The binder covers a patch of bacterial carbon monoxide dehydrogenase where an early strand turns into a helix, flanked by a hairpin loop and the end of the last helix. A proline lies in this patch, with several acidic side chains nearby. The binder, a 91-residue miniprotein, faces it mainly with its second and third helices.

Target sequence: MKIEGSFTLEAPIRTVWDYLLNIEEMSQCIPGVSALETIDTKSYRGELQIKVGPIKAAFGGTVTLLELEPPHRLVAEIVADDRRNASQVKATFTSILKSLADGTEVTYTIDANVRGRLAQFGQAVAQSTAKKMAAAFGSCMQEKIDAGEAA

Starting binder: PPATALAAAAALERFDRRFADKLSPDDRQSLRFYARKLRRAARSGDGGIARLLRIVVKNVEKIADDPRNTVSQADVDRFLRRFRRRFRRRR

The predicted pose of the binder on its target:
């Protein structure tokens, strides 16, 4: 399953990169994230509650940073279980940042293998869910960037 | 004041052009981004100009520390001294 999309932030690329790598600030902008903790220099454990179509999912899992090429490229591996729906997700998340005249474009690609009950949902539902989460994330991050620059 | 924002924007644009071959594409875009933002602030007359000037200084300081740039520390320092002197003295 392949999910892709983009959003823009009104800030130069280095500012956007620094905020995205600030795990504490960044995670506050992901709807449904809780219990985030650092395991080591490249790994984080957390929980995510989201709706996928009509089903509520409660994921627990890890994120591992595979590649960091500041300020343009980040690759991460996501391994998560949804105990309530007997489902497992293993995904590769890729983010590419590109400077624009009026800000920074963030493009993401998610290559996911989904097993169990949640595997019955198609790419259209996953794309719609990701688009809503990305829009909320982008708005929240823009507010944090604006507030940080005001201080 | 709007005249201060326009002067600061012009200074950023001159720095970008003068050192075009010594600045990464990302930092050239950053300089132009803030120059446009200063020009917009001058047109609207809002009170955010002082904040933008502080942000500009912080971003230009980062240029000297980024190994992707070949512009000298001395040239960056000279720009910052002139930039601060002009806007601090006129504020």
């Amino acid at each position: 399953m392949k999910i892709e999309g983009s959003f823009t932030l009104e800030a130069p690329i280095r500012t956007v990169w620094d905020y995205l790598l600030n795990i504490e600030e960044m995670s506050q902008c992901i709807p449904g994230v809780s219990a985030l903790e650092t395991i080591d220099t490249k790994s984080y454990r957390g929980e995510l509650q989201i709706k996928v179509g009509p089903i509520k999912a409660a994921f627990g899992g890890t994120v591992t940073l595979l590649e960091l090429e500041p300020p343009h490229r980040l690759v991460a591996e996501i391994v998560a279980d949804d105990r309530r729906n007997a489902s497992q997700v293993k995904a590769t998340f890729t983010s590419i940042l590109k400077s624009l005249a009026d800000g920074t474009e963030v493009t993401y690609t998610i290559d996911a293998n989904v097993r169990g009950r949640l595997a019955q949902f198609g790419q259209a539902v996953a794309q719609s869910t990701a688009k809503k989460m990305a829009a909320a994330f982008g708005s929240c991050m823009q507010e944090k960037i604006d507030a940080g620059e005001a201080a | 004041p709007p005249a201060t924002a326009l002067a600061a924007a012009a200074a950023l644009e001159r720095f970008d052009r003068r050192f075009a071959d010594k600045l990464s594409p990302d930092d050239r875009q950053s300089l132009r981004f803030y120059a446009r933002k200063l020009r917009r602030a001058a047109r609207s007359g809002d009170g955010g100009i002082a904040r933008l000037l502080r942000i500009v200084v912080k971003n230009v300081e980062k240029i000297a520390d980024d190994p992707r740039n070949t512009v000298s520390q001395a040239d960056v320092d000279r720009f910052l001294r002139r930039f601060r002197r002009r806007f601090r003295r006129r504020r």

Structures and outcomes alike are computer predictions, with no laboratory measurement behind them. Every mutation is in the binder, and each variant is made from and compared with the running best, initially the starting design.

## Asp26Tyr/Lys62Arg

Q: Binder Asp26 rests against target Ile13 and hydrogen-bonds to His72 and Ser99, while binder Lys62 only grazes target Asp18. What does Asp26Tyr/Lys62Arg do?

A: It gives a predicted loss, with no reliable placement on the target. Tyrosine may be too bulky to replace aspartate's hydrogen bonds, but either mutation could be responsible.

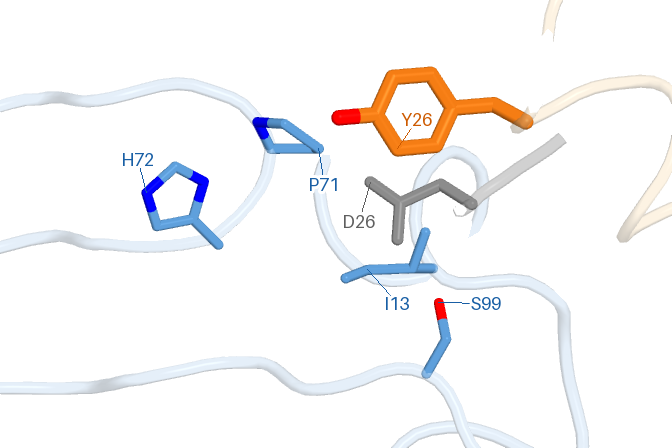
Asp26Tyr near target Ile13, His72 and Ser99, with the old side chain gray, the new one orange and target residues blue. In every panel, a dashed line is a polar contact in that particular model; the text goes by what most predictions agree on, which may be fewer bonds.

## Asp65Thr

Q: Binder Asp65, in the third helix, has no lasting contact with the target. Does Asp65Thr matter?

A: Predicted binding is essentially unchanged, and the starting design stays. Threonine makes no steady contact either, which probably explains the indifference.

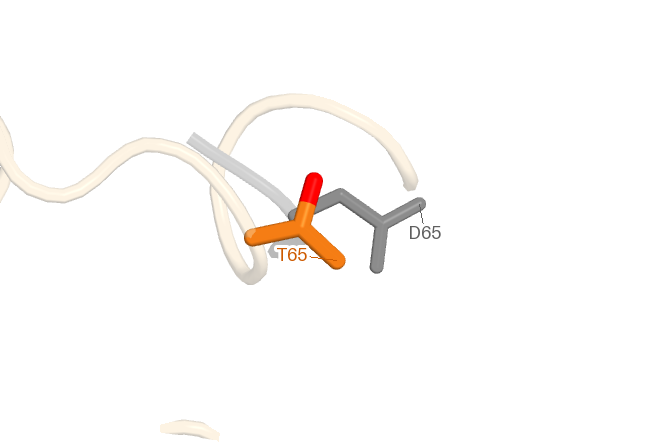
Asp65Thr, with no target residue close enough to draw.

## Arg68Phe

Q: From a binder loop, Arg68 leans on target Pro71. How does Arg68Phe fare?

A: It is predicted to destabilize the complex, and the binding mode becomes uncertain. Aromatic rings often stack well on proline, but a large hydrophobic group may be poorly accommodated in this loop.

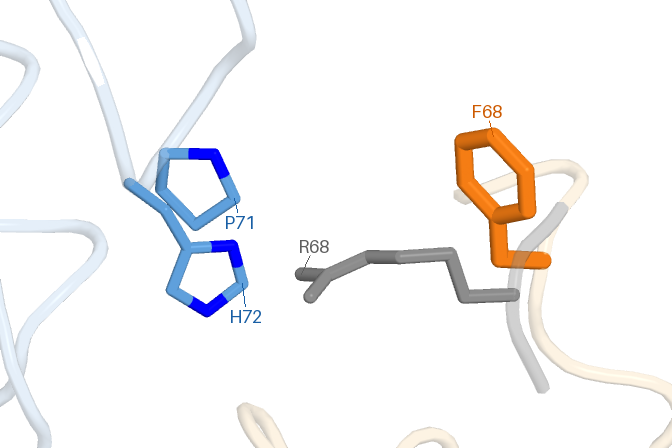
Arg68Phe beside target Pro71 and His72.

## Phe33Lys

Q: Binder Phe33, in the second helix, lies against target Glu10, Ala11, Pro12 and Asp102. With acids on either side, what comes of Phe33Lys?

A: The predicted loss is large, leaving no dependable model of the complex. The ring probably supplies nonpolar contact with Ala11 and Pro12, and the nearby acids apparently cannot compensate for putting a charge there.

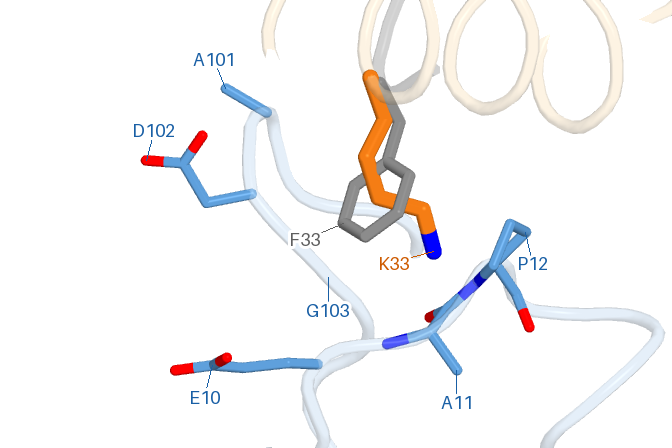
Phe33Lys among target Glu10, Ala11, Pro12 and Asp102.

## Arg68Lys

Q: Arg68Lys keeps the positive charge on the binder residue that touches target Pro71. What follows?

A: There is no clear predicted change, so it is not kept. Lysine hydrogen-bonds to the backbone of target Pro70, and binder Arg40 gains a salt bridge to target Asp102. New contacts evidently need not add up to a better interface.

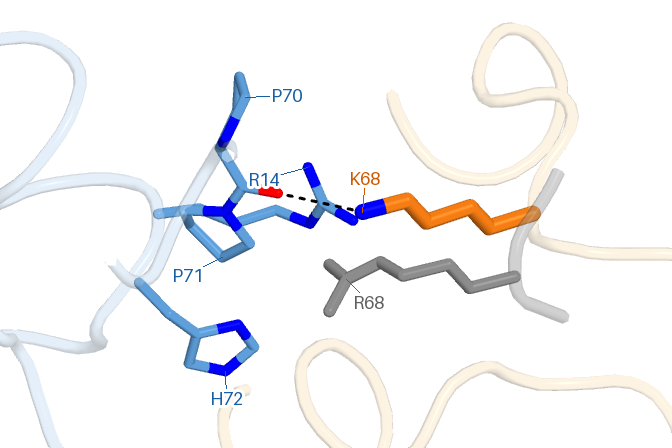
Arg68Lys near target Arg14, Pro70 and Pro71.

## Gln29Glu/Tyr34His

Q: Binder Gln29 touches target Ser99 and hydrogen-bonds to the Leu100 backbone, and binder Tyr34 sits against target Pro12. What is the effect of Gln29Glu/Tyr34His?

A: This variant is predicted to bind far more weakly and finds no convincing position. Glutamate cannot donate a hydrogen bond as glutamine does, and histidine offers the proline a smaller, more polar ring. Either could contribute.

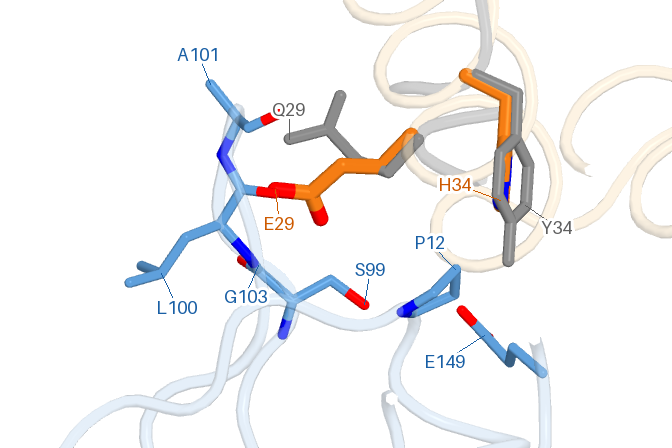
Gln29Glu/Tyr34His with target Pro12, Ser99 and Leu100.

## Phe33Asn

Q: Phe33Asn puts a small, neutral amide where the binder's ring meets target Ala11 and Pro12. How does the complex respond?

A: A large predicted loss follows, and the docking is unreliable. Since lysine also does badly here, the likely problem in both cases is exchanging a hydrophobic side chain for a polar one.

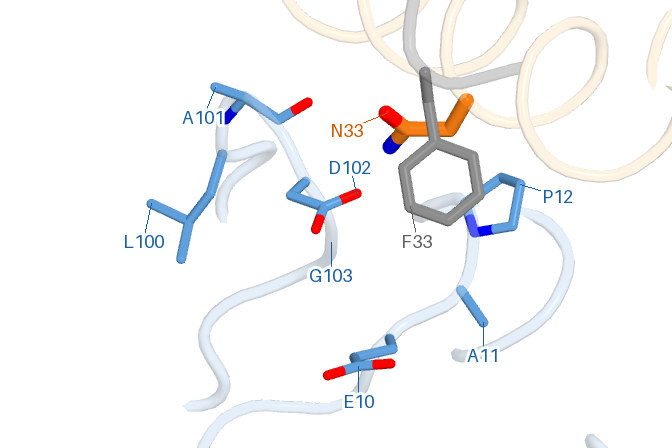
Phe33Asn facing target Glu10, Ala11, Pro12 and Asp102.

## Phe33Ile/Arg36Lys

Q: One helical turn beyond Phe33 and its contact with target Pro12, binder Arg36 bonds to the target's Ala101 backbone and pairs with Asp102. What about Phe33Ile/Arg36Lys?

A: The pair is predicted to stabilize the complex and becomes the running best. Ile33 fits against target Ala11, Pro12, Asp102 and Gly103, while Lys36 forms salt bridges to both Glu10 and Asp102. Binder Gln29 adds hydrogen bonds to target Ser99 and the Ile13 backbone. Position 33 thus seems to need hydrophobicity more than a ring, though neither mutation can take the credit alone.

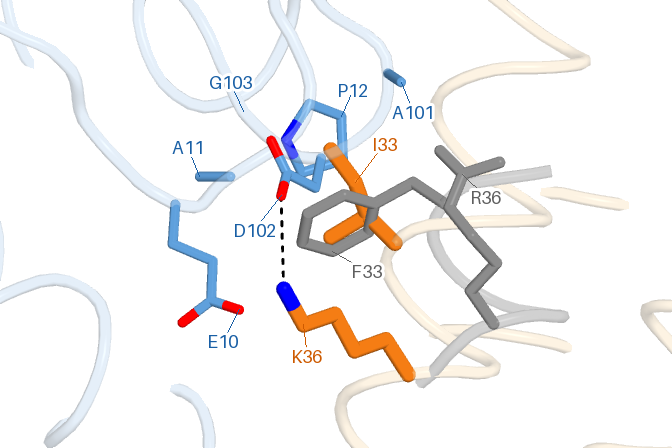
Phe33Ile/Arg36Lys with target Glu10, Ala11, Pro12, Asp102 and Gly103.

## Tyr34Val/Lys36Ser

Q: Binder Tyr34 covers target Pro12, and binder Lys36 bridges target Glu10 and Asp102. What happens when Tyr34Val/Lys36Ser shortens both?

A: The variant is predicted to destabilize the complex severely, and no trustworthy arrangement emerges. Valine may fall short of the proline, and serine cannot form salt bridges. Their separate costs are unknown.

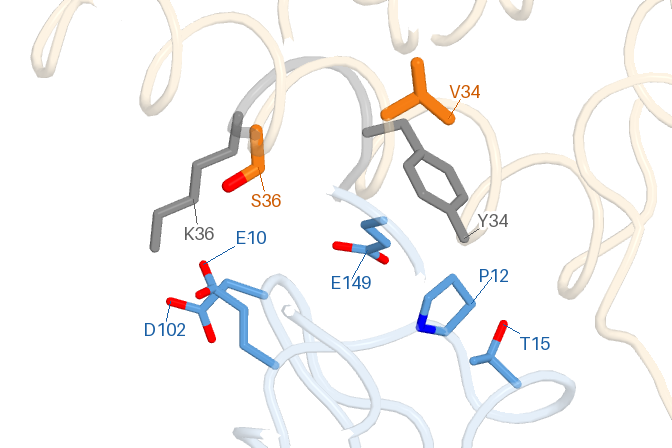
Tyr34Val/Lys36Ser near target Glu10, Pro12 and Asp102.

## Arg40Tyr/Leu52Arg

Q: Binder Arg40 forms a salt bridge with target Glu10, and binder Leu52 touches target Glu149. Where does Arg40Tyr/Leu52Arg lead?

A: It leads to a large predicted loss, with the binder's placement in doubt. Tyrosine gives up a charge pair, and arginine at 52, despite the neighboring acid, may disturb packing between the binder's helices.

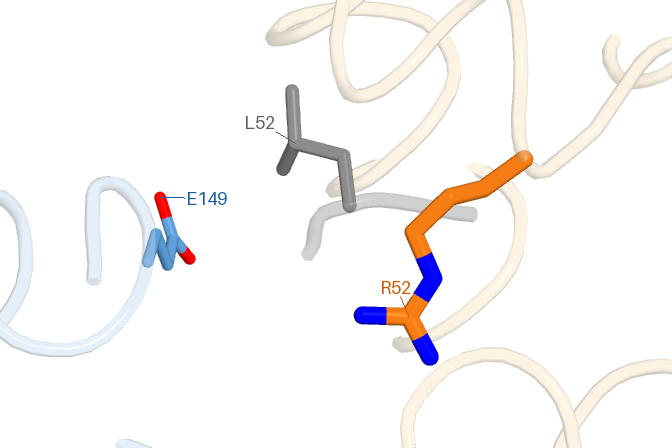
Leu52Arg beside target Glu149.

## Ser30Ala

Q: Binder Ser30 sits against target Pro12. What does removing its hydroxyl through Ser30Ala do?

A: The result is a predicted gain, and Ser30Ala joins the running best. Alanine keeps the Pro12 contact, binder Tyr34 gains a hydrogen bond to target Thr15, and binder Gln29 loses touch with Pro12. A methyl group plausibly suits the nonpolar proline better, and alanine also favors a helix.

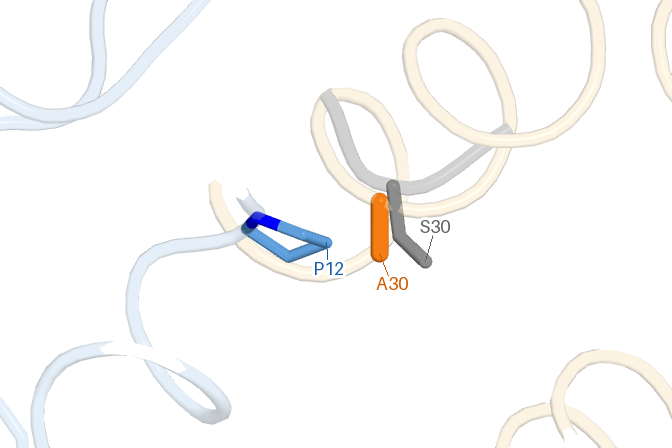
Ser30Ala against target Pro12.

## Gln29Met/Arg68Gly

Q: Binder Gln29 now hydrogen-bonds to target Ser99, Thr104 and the backbone of Ile13, Leu100 and Gly103. Binder Arg68 lies near the like-charged target Arg14. How does Gln29Met/Arg68Gly compare?

A: Predicted binding stays about level, and neither mutation is kept. Methionine lies along target Ser99, Leu100 and Ala101, glycine makes no steady contact, and binder Lys36 loses its salt bridge to target Asp102. Packing may substitute for hydrogen bonds, or relief of charge repulsion may offset their loss.

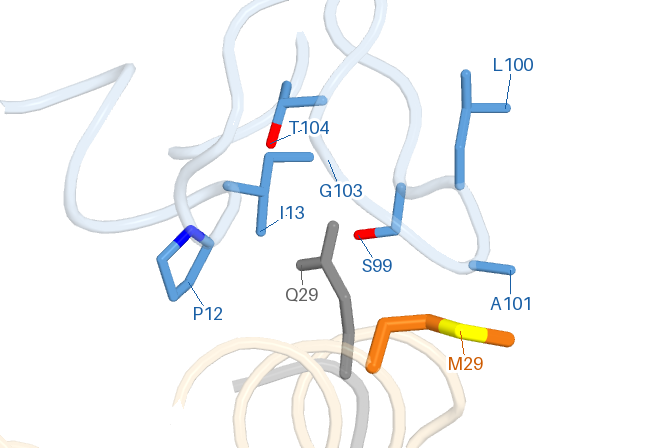
Gln29Met near target Ser99, Leu100 and Ala101.

## Lys37Arg

Q: Binder Lys37 hydrogen-bonds to the backbone of target Glu10 and forms a salt bridge with Glu149. Does the conservative Lys37Arg make a difference?

A: This variant is predicted to bind much more tightly and becomes the running best. Arginine keeps the backbone bond and forms salt bridges with target Glu10 and Asp146. The binder shifts, so that its Arg51 pairs with target Glu143 and its Asp26 leaves target Ile13, His72 and Ser99. Arginine's longer reach and broad guanidinium group probably help it link the target's strand and last helix.

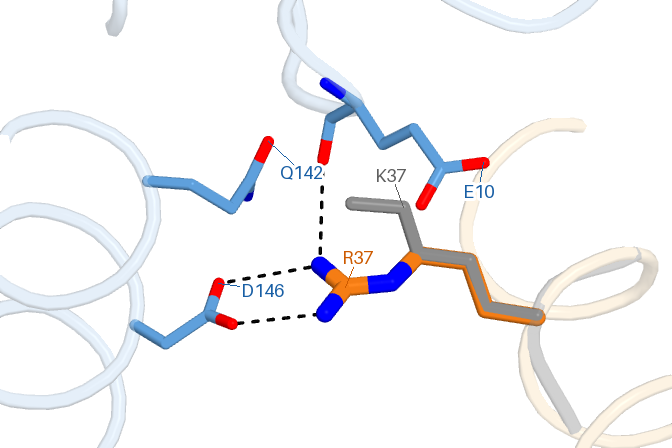
Lys37Arg with target Glu10, Gln142 and Asp146.

## Asp21Arg

Q: Binder Asp21 lies in a loop, without any persistent target contact. What does the charge reversal Asp21Arg bring?

A: It brings a large predicted loss. Arginine makes no steady contact either, yet the binder moves: its Tyr34 and Arg37 engage target Glu149, its Arg51 loses target Glu143, and its Ile55 leaves target Asp146 and Ala150. Contacts at position 21 do not explain this, so the effect may act through the binder's own structure.

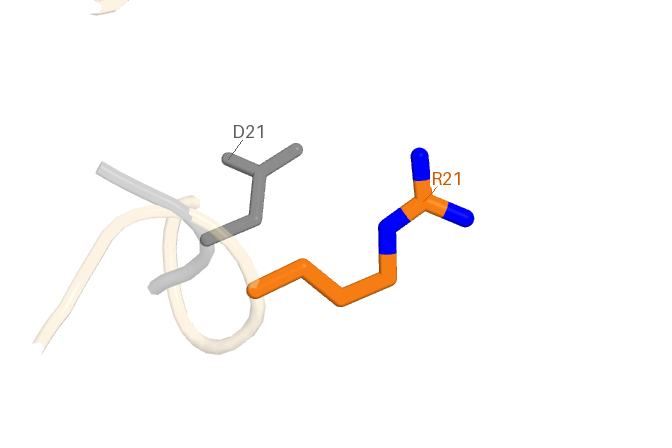
Asp21Arg, with no target residue within drawing range.

## Tyr34Met

Q: Tyr34Met replaces the binder's ring on target Pro12 with a flexible hydrophobic chain. What is the outcome?

A: The variant is predicted to bind far more weakly. Methionine holds no steady contact and the binder shifts, its Ala30 losing target Pro12 and its Arg37 losing the target's Glu10 backbone. This single mutation suggests that tyrosine's broad, rigid ring helps seat the helix, consistent with the earlier histidine and valine variants.

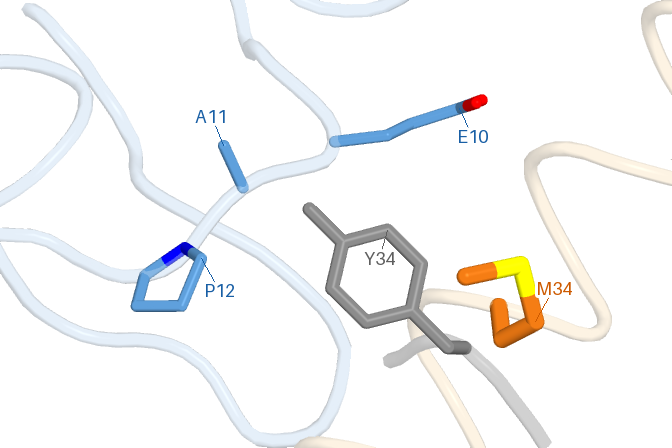
Tyr34Met near target Glu10, Ala11 and Pro12.

## Lys36Arg/Arg51Lys

Q: Binder Lys36 pairs with target Asp102, while binder Arg51 pairs with target Glu143 and Asp146 and touches Ala150. What does the swap Lys36Arg/Arg51Lys do?

A: The prediction hardly moves, and the running best stands. Arg36 touches target Asp102 and bonds to the Ala101 backbone, while Lys51 rests on target Asp146. The salt bridges at both positions disappear, so positive charge near these acids may matter more than exact pairing.

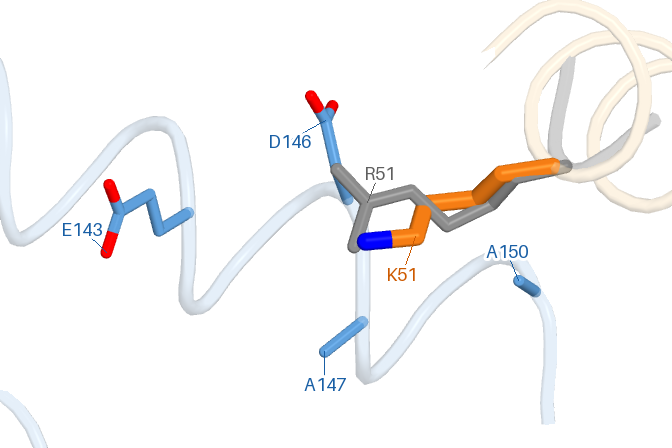
Arg51Lys near target Glu143, Asp146 and Ala150.

## Arg51Phe

Q: Binder Arg51 offers both charge and packing to target Glu143, Asp146 and Ala150. How does Arg51Phe fare?

A: It is predicted to destabilize the complex greatly, leaving no credible binding mode. Given that the lysine variant holds up, the likely cause is replacing a flexible cation with a hydrophobic ring beside acidic residues.

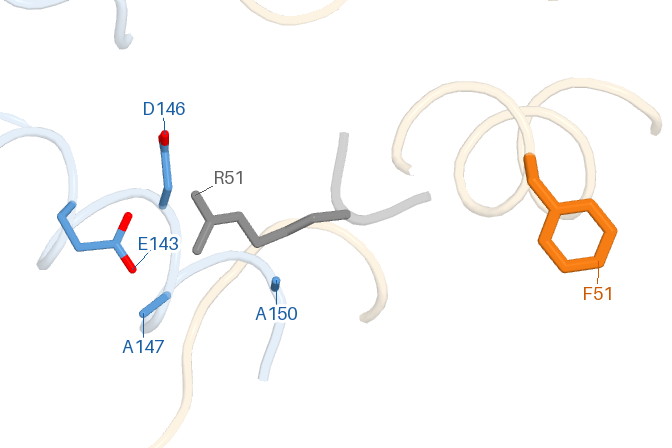
Arg51Phe facing target Glu143, Asp146 and Ala150.

## Ala30Ile/Ile33Asn

Q: Binder Ala30 and Ile33 both touch target Pro12, with Ile33 also reaching Glu10, Ala11, Asp102 and Gly103. What results from Ala30Ile/Ile33Asn?

A: The predicted loss is large, and the binder cannot be placed with confidence. Asparagine at 33 has already done badly alone and could account for this. Isoleucine may also crowd position 30, but that is not tested separately.

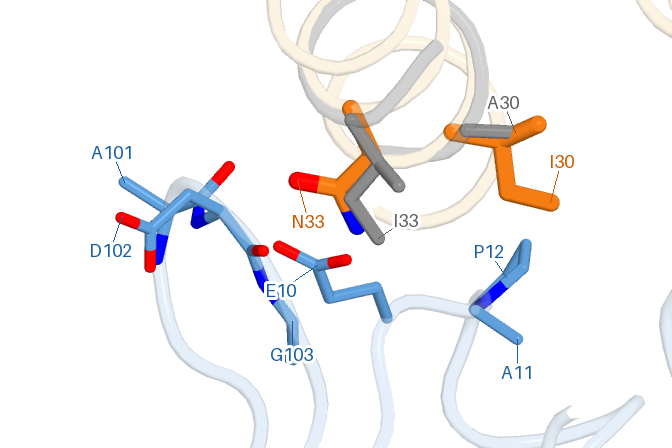
Ala30Ile/Ile33Asn around target Ala11, Pro12 and Asp102.

## What this target wants

The best design overall carries Ser30Ala/Phe33Ile/Arg36Lys/Lys37Arg. It has a confidently modelled interface and is predicted to bind much more tightly than the starting design.

Its sequence: PPATALAAAAALERFDRRFADKLSPDDRQALRIYAKRLRRAARSGDGGIARLLRIVVKNVEKIADDPRNTVSQADVDRFLRRFRRRFRRRR

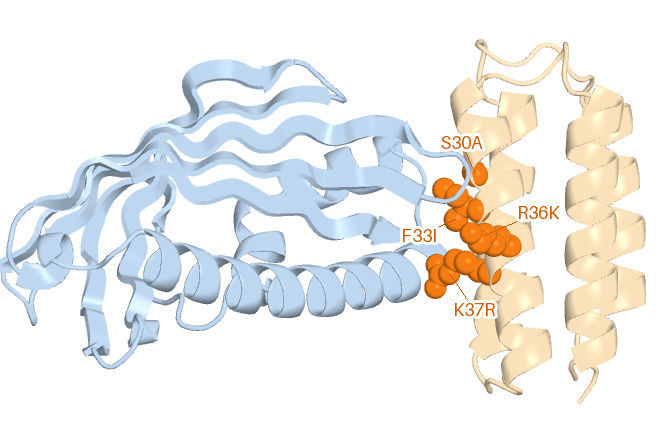
The whole final complex, with the target pale blue, the binder pale orange and side chains that differ from the start as orange spheres.

The predictions favor a nonpolar cluster around target Pro12: a small alanine at binder position 30, a hydrophobic residue such as isoleucine at 33, and tyrosine at 34. Beside it, binder Gln29 hydrogen-bonds to the target backbone, although a variant with methionine there holds level.

Around that cluster, the predictions favor positive charges facing the target's acids. The strongest case is arginine at binder position 37, spanning target Glu10 and Asp146. Lysine or arginine appears to serve at 36, near target Asp102, and at 51, near Glu143 and Asp146. Binder Arg40 also pairs with target Glu10, Asp26 pairs with target Arg14, and Arg54, Ile55 and Lys58 cover target Ala150.

The changes to avoid, by these predictions, are polar residues at binder position 33, replacing Tyr34, and phenylalanine at 51 or 68. Arginine at 21 is also disfavored, a reminder that a residue need not touch the target to affect the modelled complex.